# Editing an antibody against ribosome-binding factor A

The surface that the starting antibody covered was a largely helical patch of ribosome-binding factor A from Fulvimarina manganoxydans, where nonpolar side chains lay beside positively charged arginines. All structures and binding outcomes described here were computed, not measured.

Target sequence: MRDDMDRIETLIRSRIEEDFTNVPIVRVDVKPDTDEDGEDILWVRVIFDGQPADLDRRAVLKSIGRLRDVLEDIDVYDFPVISFASLADVHAASSA

Starting antibody Fv: VH: QVQLQQWGAGLLKPSETLSLTCAVYGGSIINYFWSWIRQPPGKGLEWIGEISGVGLTVYNPSLKSRVTISVDTSKNQFSLKLSSVTAADTAVYYCARLHTGLDEDEEDNWGQGTLVTVSS VL: DVVMTQSPLSLPVTPGEPASISCRSSQSLLDSNGKTYLDWYLQKPGQSPQLLIYLASNRYSGVPDRFSGSGSGTDFTLKISRVEAEDVGVYYCMQNLHSLITFGQGTKVEIK

Co-folded model of the target and the binder:
């Protein structure tokens, strides 16, 4: 278990909020895991209030690299695997 | 050099589902948005939607209820499904990787186009 | 939705003469990063569209210098300083600022 998960989660959320200004970011969930090859990864789930079209296309394209940059500044080399979910989609899944 | 090659059935009946596939050669499908664009005969270009390498989809609102764009990273391919077609869906359909303006060395790539005709 | 309006829609030209195509967007295409996301495409007869100009004024790789783009905000112009026979086709402006990409109606350039 990582002692620094609170710092990692705060850093990731801060970077995401900086990059995605056209839509409210509701929550960023970060979960450590390993991939099929045993390499360390971070599951990053960005929950936003809006439509996919509200997300900045260029920020989406750069998101993995930008998260890697801020994580490397604190010696975290886990690979971020990013997904985006609208708040409406999260609520729909809850009621199903 | 990135190249896009597309295929799919070219003749449909009303109410059927249009299904097209685009293969990406000479580059990875990851880290890009991949678009579908259509052009009715003698008319202008209409953007249908796009998918990113992380599976984020954005659709033209006028088509959203009928459109599904998918990516298969293992085959380096992405696809279009358009349900409940009518004669108004008759068009040449293009897959594309549109230039984003992020890098001057970035390529802009289009498939060869597929004419899809919906019989009356 | 950002509406893109081109004029003229039909442009007959004589080879060797200049040509000019106008494009207007319903919203500013200037992003907060200082870049203007307006692109120009040429679709030659029987071909897929090909990029000519990106970011309002930058020529795409391999595009001859007789093509130039200008404009800012909502008003844009594509110029061909000396039209050649190979320049015939339909020209489209396209905005690429938002995910909901939209095209102008097209301007058909043909030899008169």
């Amino acid at each position: 278990m990582r002692d620094d998960m609170d710092r990692i989660e705060t850093l990731i959320r801060s970077r995401i909020e900086e990059d995605f200004t056209n839509v409210p970011i509701v929550r960023v969930d970060v979960k450590p895991d390993t991939d099929e090859d045993g390499e360390d990864i971070l599951w990053v789930r960005v929950i936003f209030d809006g439509q996919p079209a509200d997300l900045d296309r260029r920020a989406v394209l750069k998101s993995i690299g930008r998260l890697r940059d801020v994580l490397e500044d604190i010696d975290v080399y886990d690979f971020p695997v990013i997904s985006f979910a609208s708040l409406a989609d999260v609520h729909a899944a809850s009621s199903a | 050099q990135v190249q896009l090659q597309q295929w799919g059935a070219g003749l449909l009946k009303p109410s059927e589902t249009l299904s097209l596939t685009c293969a990406v050669y000479g580059g990875s499908i990851i880290n890009y948005f991949w678009s579908w664009i259509r052009q009715p005969p003698g008319k202008g270009l209409e953007w249908i939607g796009e998918i990113s390498g992380v599976g984020l989809t954005v659709y033209n609102p006028s088509l959203k209820s009928r459109v599904t764009i998918s990516v298969d990273t293992s085959k380096n391919q992405f696809s279009l499904k358009l349900s409940s077609v009518t004669a108004a869906d008759t068009a040449v359909y293009y897959c594309a990787r549109l230039h984003t303006g992020l890098d001057e060395d970035e390529e802009d790539n289009w498939g060869q186009g597929t004419l899809v005709t919906v019989s009356s | 939705d950002v509406v893109m309006t081109q004029s003229p829609l039909s442009l007959p030209v004589t080879p060797g003469e200049p040509a000019s195509i106008s494009c207007r967007s319903s919203q500013s295409l200037l992003d907060s990063n200082g870049k203007t996301y307006l692109d120009w495409y040429l679709q030659k007869p029987g071909q897929s569209p090909q990029l000519l100009i990106y970011l309002a004024s930058n020529r795409y790789s391999g595009v001859p210098d007789r093509f130039s783009g200008s404009g800012s905000g909502t008003d844009f112009t594509l110029k061909i300083s000396r039209v050649e026979a190979e320049d015939v086709g339909v020209y489209y402006c396209m905005q690429n600022l938002h995910s909901l990409i939209t095209f102008g109606q097209g301007t058909k350039v043909e030899i008169k």

Numbering runs sequentially along each chain. Antibody residues are marked heavy-chain or light-chain, and all others belong to the target. Each variant was made from the running best and compared with it.

## 1. Heavy-chain F33P

Heavy-chain F33P, in CDR-H1, was predicted to bind worse and was dropped. Phenylalanine had packed against R57, V60 and L61, whereas proline reached only L61. Despite a new contact between heavy-chain V54 and F84, the small ring probably left too much of the helix uncovered.

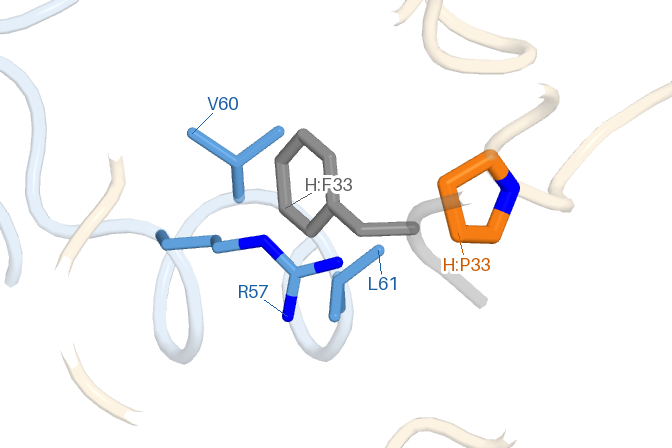
Heavy-chain F33P beside R57, V60 and L61, with the old side chain gray, the new one orange and target residues blue. In every panel, a dashed line is a polar contact in that particular model; the text follows the consensus of the predictions, so the two can differ.

## 2. Light-chain I101A

The CDR-L3 edit light-chain I101A was predicted to be neutral and was not kept. Isoleucine had only grazed R57 and alanine made no lasting contact, so there was apparently little to lose.

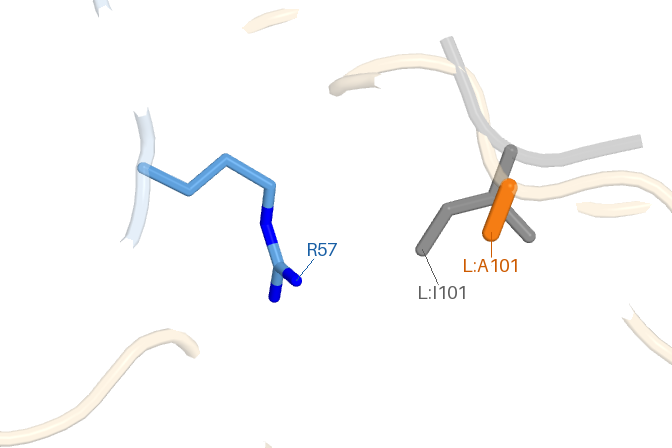
Light-chain I101A near R57.

## 3. Heavy-chain L56G

Predicted affinity fell sharply with heavy-chain L56G, in CDR-H2, and the edit was discarded. Leucine had rested against P52, L55 and V60. With glycine, no reliable binding arrangement emerged, so the new contacts were unknown. Losing a hydrophobic anchor and loosening the loop were both plausible causes.

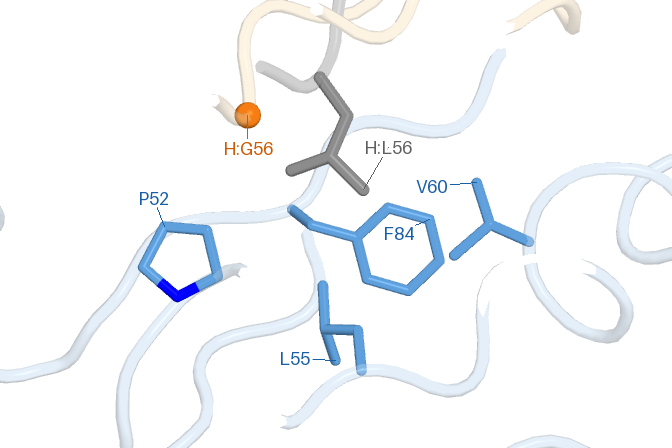
Heavy-chain L56G with P52, L55, V60 and F84.

## 4. Heavy-chain L102D

Heavy-chain L102D, in CDR-H3, ranked lower and was set aside. Leucine had spanned R58, L61 and K62. Aspartate touched only R58, forming a salt bridge, and heavy-chain T100 also lost L61. The charge pair apparently could not repay the lost nonpolar packing and the cost of stripping water from a carboxylate.

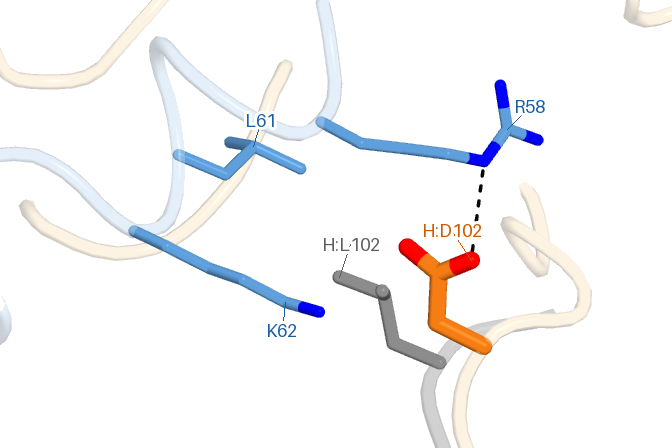
Heavy-chain L102D beside R58, L61 and K62.

## 5. Light-chain L97Y

Light-chain L97Y, in CDR-L3, left predicted affinity about the same and was not adopted. Both side chains merely brushed R58, so the aromatic ring found no additional surface to cover.

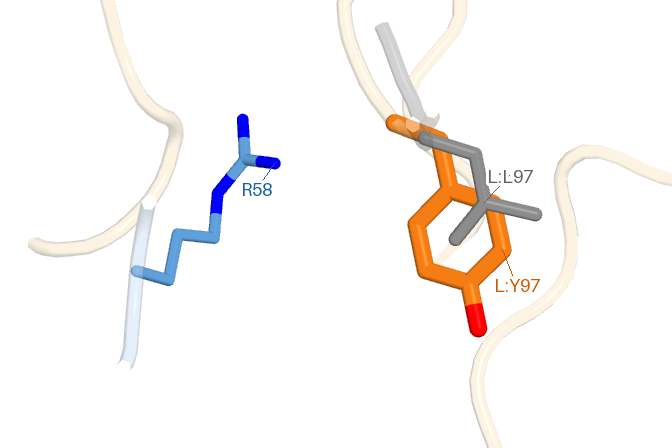
Light-chain L97Y near R58.

## 6. Heavy-chain T100L

Heavy-chain T100L, in CDR-H3, was predicted to bind more tightly and became the running best. Leucine retained the backbone hydrogen bond to R58 but traded threonine's contact with L61 for packing against R57 and R58. R57 also gained a backbone hydrogen bond with light-chain S99 and packing from light-chain I101. Arginine has a hydrocarbon stem beneath its charged tip, which probably suited leucine.

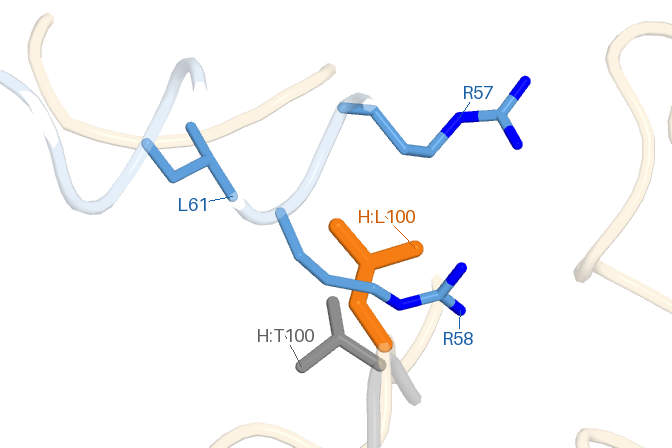
Heavy-chain T100L with R57, R58 and L61.

## 7. Heavy-chain Y32Q

The CDR-H1 edit heavy-chain Y32Q ranked about level and was not kept. Tyrosine had packed against L61, which glutamine hardly reached. That contact seemed dispensable, perhaps because other residues also covered L61.

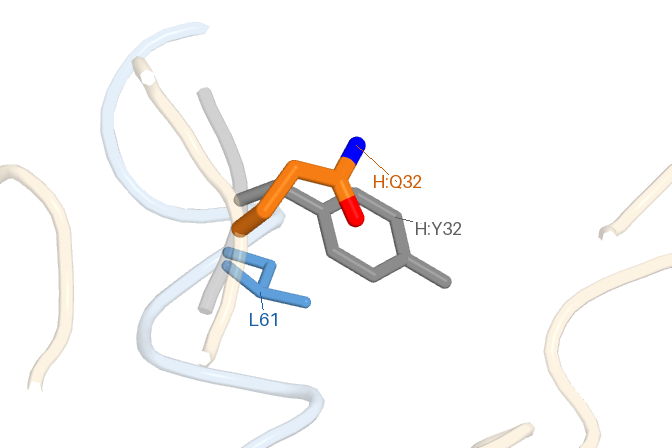
Heavy-chain Y32Q beside L61.

## 8. Light-chain H98K

Light-chain H98K, in CDR-L3, was predicted to be neutral, so histidine stayed. A glancing contact with R57 became a backbone hydrogen bond. Light-chain N96 and S99 gained hydrogen bonds to R57 and the A53 backbone, respectively, while light-chain I101 lost its packing. The extra bonds brought no evident net benefit.

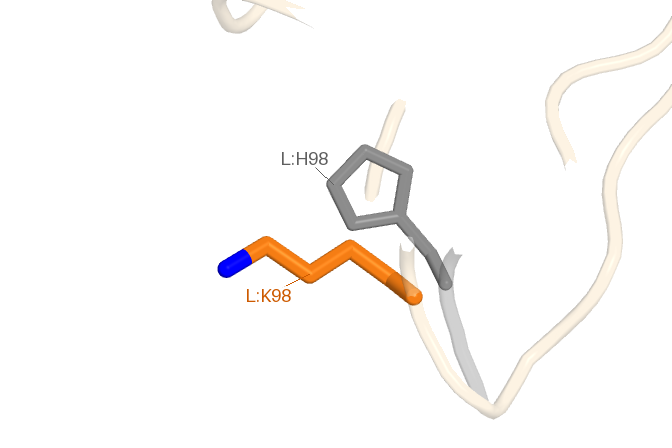
Light-chain H98K, with no target residue close enough to be drawn.

## 9. Heavy-chain S52F

Predicted affinity increased with heavy-chain S52F, in CDR-H2, and the edit was carried forward. Serine had made no stable contact, but phenylalanine packed against V60, L61, I64 and F84, apparently filling vacant hydrophobic space between helix and strand. Heavy-chain I30 also reached V81, and heavy-chain N31 formed hydrogen bonds to the backbone of P80 and I82, extending the interface along that strand.

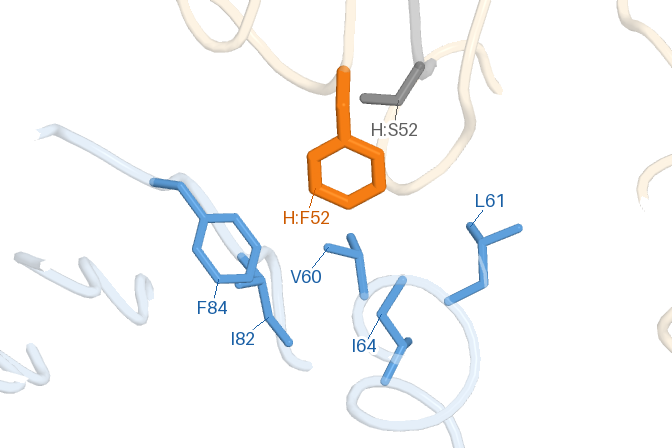
Heavy-chain S52F among V60, L61, I64, I82 and F84.

## 10. Heavy-chain V54P

Heavy-chain V54P, in CDR-H2, was predicted to bind about as well and was passed over. Proline packed against S83, where valine had lacked a consistent contact, but touching this small polar residue seemed to add little.

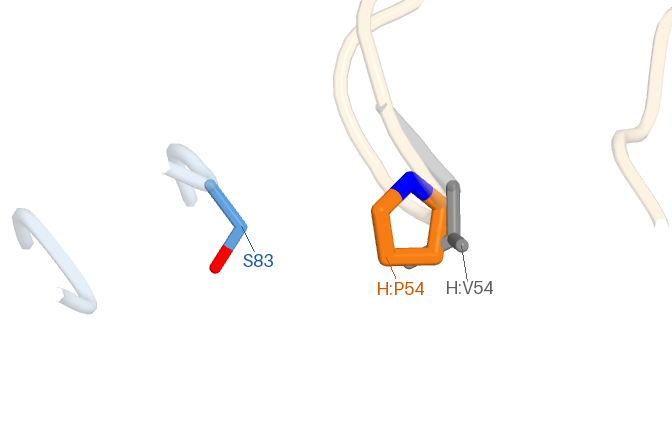
Heavy-chain V54P beside S83.

## 11. Light-chain Y37R

Light-chain Y37R, in CDR-L1, made little difference to the ranking and was not retained. Arginine packed against R58 as tyrosine had, though it brought like charges together, and heavy-chain L100 gained contact with L61. Surrounding water may have softened the repulsion.

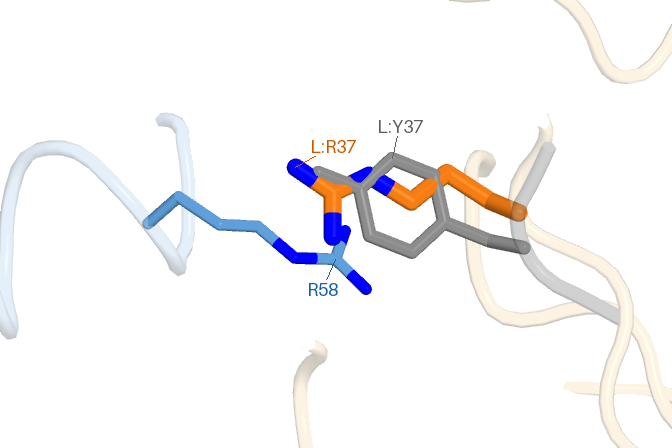
Light-chain Y37R next to R58.

## 12. Light-chain I101L

Predicted affinity held steady with light-chain I101L, and isoleucine remained. Both isomers packed against R57. Together with the earlier alanine variant, this suggested a position tolerant of different nonpolar shapes.

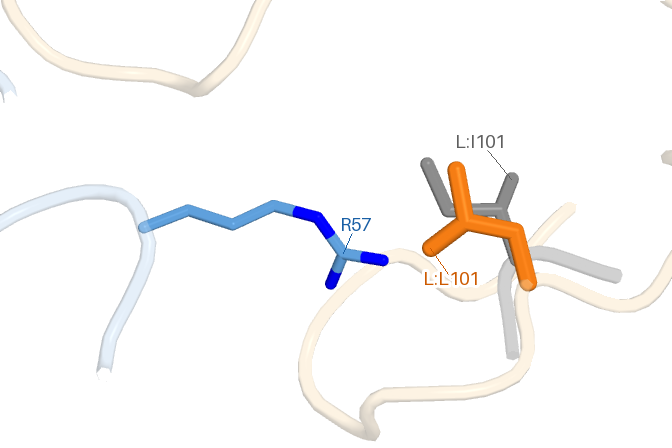
Light-chain I101L against R57.

## 13. Heavy-chain V54T

Heavy-chain V54T was predicted to be neutral and was left out. Unlike valine, threonine packed against I82 and S83 and hydrogen-bonded to the I82 backbone, while heavy-chain L56 lost L55. As with proline, new contacts here yielded no clear gain, possibly because they displaced equally good interactions with water.

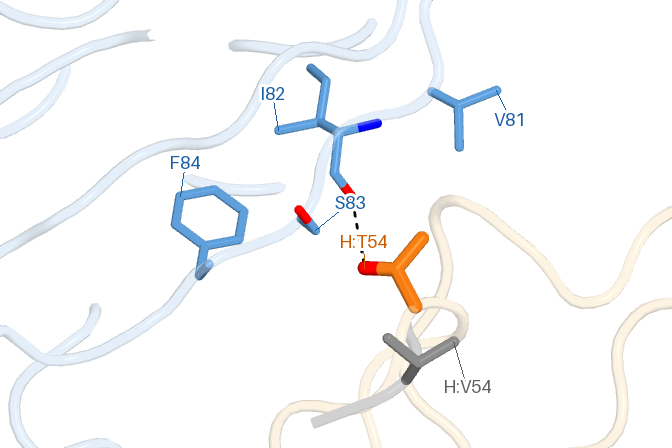
Heavy-chain V54T alongside V81, I82, S83 and F84.

## 14. Heavy-chain I30L

Heavy-chain I30L, in CDR-H1, ranked higher and became the running best. Isoleucine had touched V81 alone, whereas leucine reached W43 as well. Moving the branch one carbon farther from the backbone probably let the same hydrophobic volume fit against the tryptophan ring.

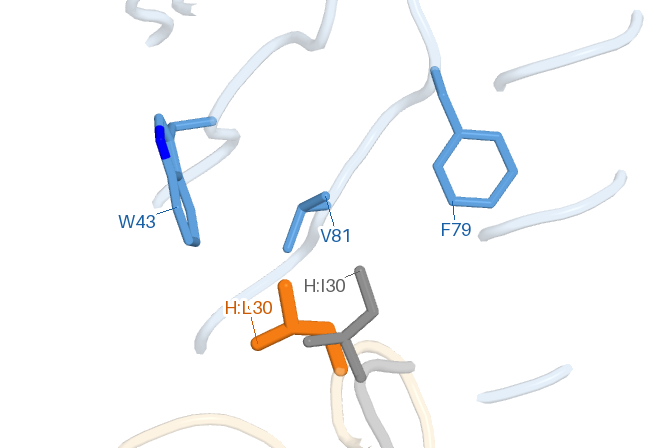
Heavy-chain I30L with W43, F79 and V81.

## 15. Heavy-chain E50L

The CDR-H2 edit heavy-chain E50L was predicted to bind comparably and was not adopted. Glutamate's packing and salt bridge with R57 gave way to a faint contact. Heavy-chain F52 gained I82 and heavy-chain L100 gained L61, while heavy-chain L56 lost L55 and light-chain hydrogen bonds shifted around the arginines. Either the salt bridge contributed little or these adjustments offset its loss.

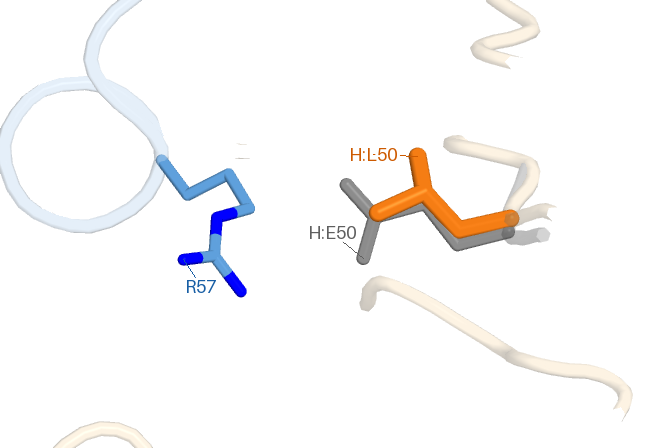
Heavy-chain E50L near R57.

## 16. Light-chain Y37D

Light-chain Y37D ranked about the same, so tyrosine stayed. Aspartate preserved the packing against R58 and added a salt bridge, and heavy-chain L100 again reached L61. With neither charge changing the prediction appreciably, electrostatics seemed to matter little at this position.

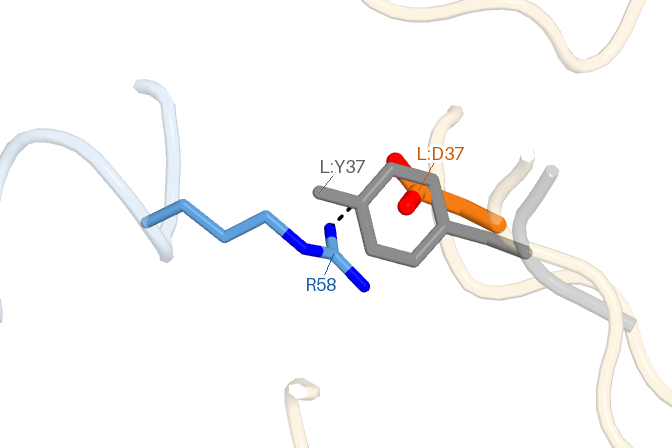
Light-chain Y37D next to R58.

## 17. Light-chain N96D

Light-chain N96D, in CDR-L3, left predicted affinity essentially unchanged and was not kept. Asparagine's side-chain hydrogen bond to R58 became a salt bridge, and backbone hydrogen bonding extended from R58 to include R57. However, heavy-chain L100 and L102 both lost packing against R58, and the latter also lost K62. The polar gains and packing losses may have cancelled.

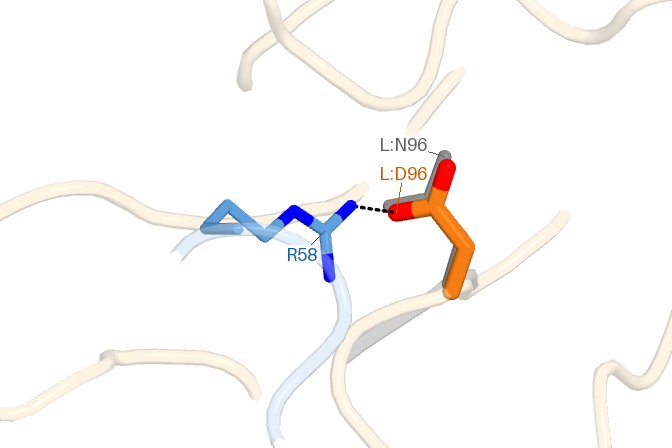
Light-chain N96D beside R58.

## 18. Heavy-chain L56V

Heavy-chain L56V was predicted to be neutral, and leucine was retained. Valine preserved the contacts leucine now made with F48, P52 and F84, losing only L55, while heavy-chain F52 gained I82. Set against glycine, this suggested that a shorter hydrophobic side chain sufficed, although the two edits were tested on different backgrounds.

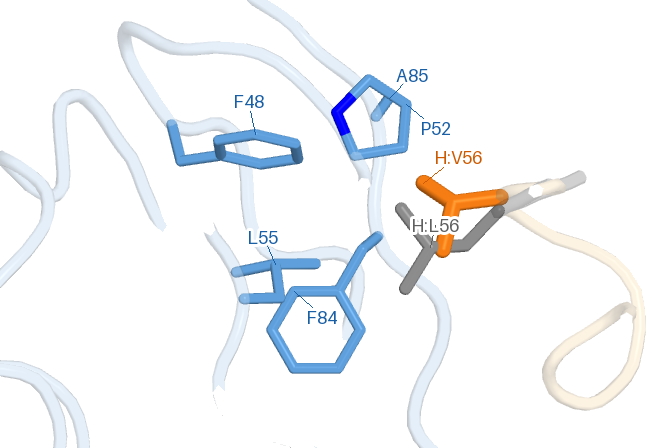
Heavy-chain L56V among F48, P52, L55, F84 and A85.

## What this target wants from a binder

The best design overall carried heavy-chain T100L, S52F and I30L. It ranked far above the starting antibody, and its interface was predicted with confidence.

Final antibody Fv: VH: QVQLQQWGAGLLKPSETLSLTCAVYGGSILNYFWSWIRQPPGKGLEWIGEIFGVGLTVYNPSLKSRVTISVDTSKNQFSLKLSSVTAADTAVYYCARLHLGLDEDEEDNWGQGTLVTVSS VL: DVVMTQSPLSLPVTPGEPASISCRSSQSLLDSNGKTYLDWYLQKPGQSPQLLIYLASNRYSGVPDRFSGSGSGTDFTLKISRVEAEDVGVYYCMQNLHSLITFGQGTKVEIK

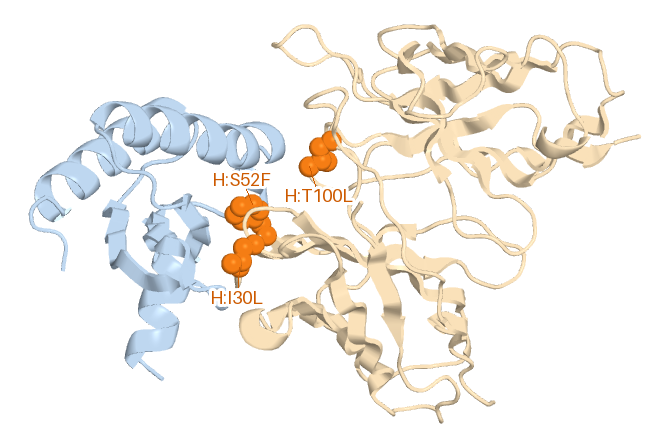
The whole final complex, with the target pale blue, the antibody pale orange and side chains that differ from the start as orange spheres.

The predictions favored hydrophobic heavy-chain side chains covering both the helical patch and the adjoining strands. Aromatic rings suited heavy-chain position 33, over R57, V60 and L61, and position 52, against V60, I64 and F84. Leucine suited heavy-chain position 30, against W43 and V81, position 100, along R57 and R58, and position 102, across R58, L61 and K62. Heavy-chain position 56 accepted leucine or valine against F48, P52 and F84.

Hydrogen bonds from heavy-chain N31 to the strand backbone and from light-chain CDR-L3 to the arginines accompanied this packing, but none of the light-chain edits clearly moved the prediction. New salt bridges to R58 brought no predicted gain, and the one to R57 proved replaceable in the model. The predictions argued against proline at heavy-chain 33, aspartate at heavy-chain 102 and, most strongly, glycine at heavy-chain 56. They favored well-fitted nonpolar contact, even beside arginine, over added charge pairs.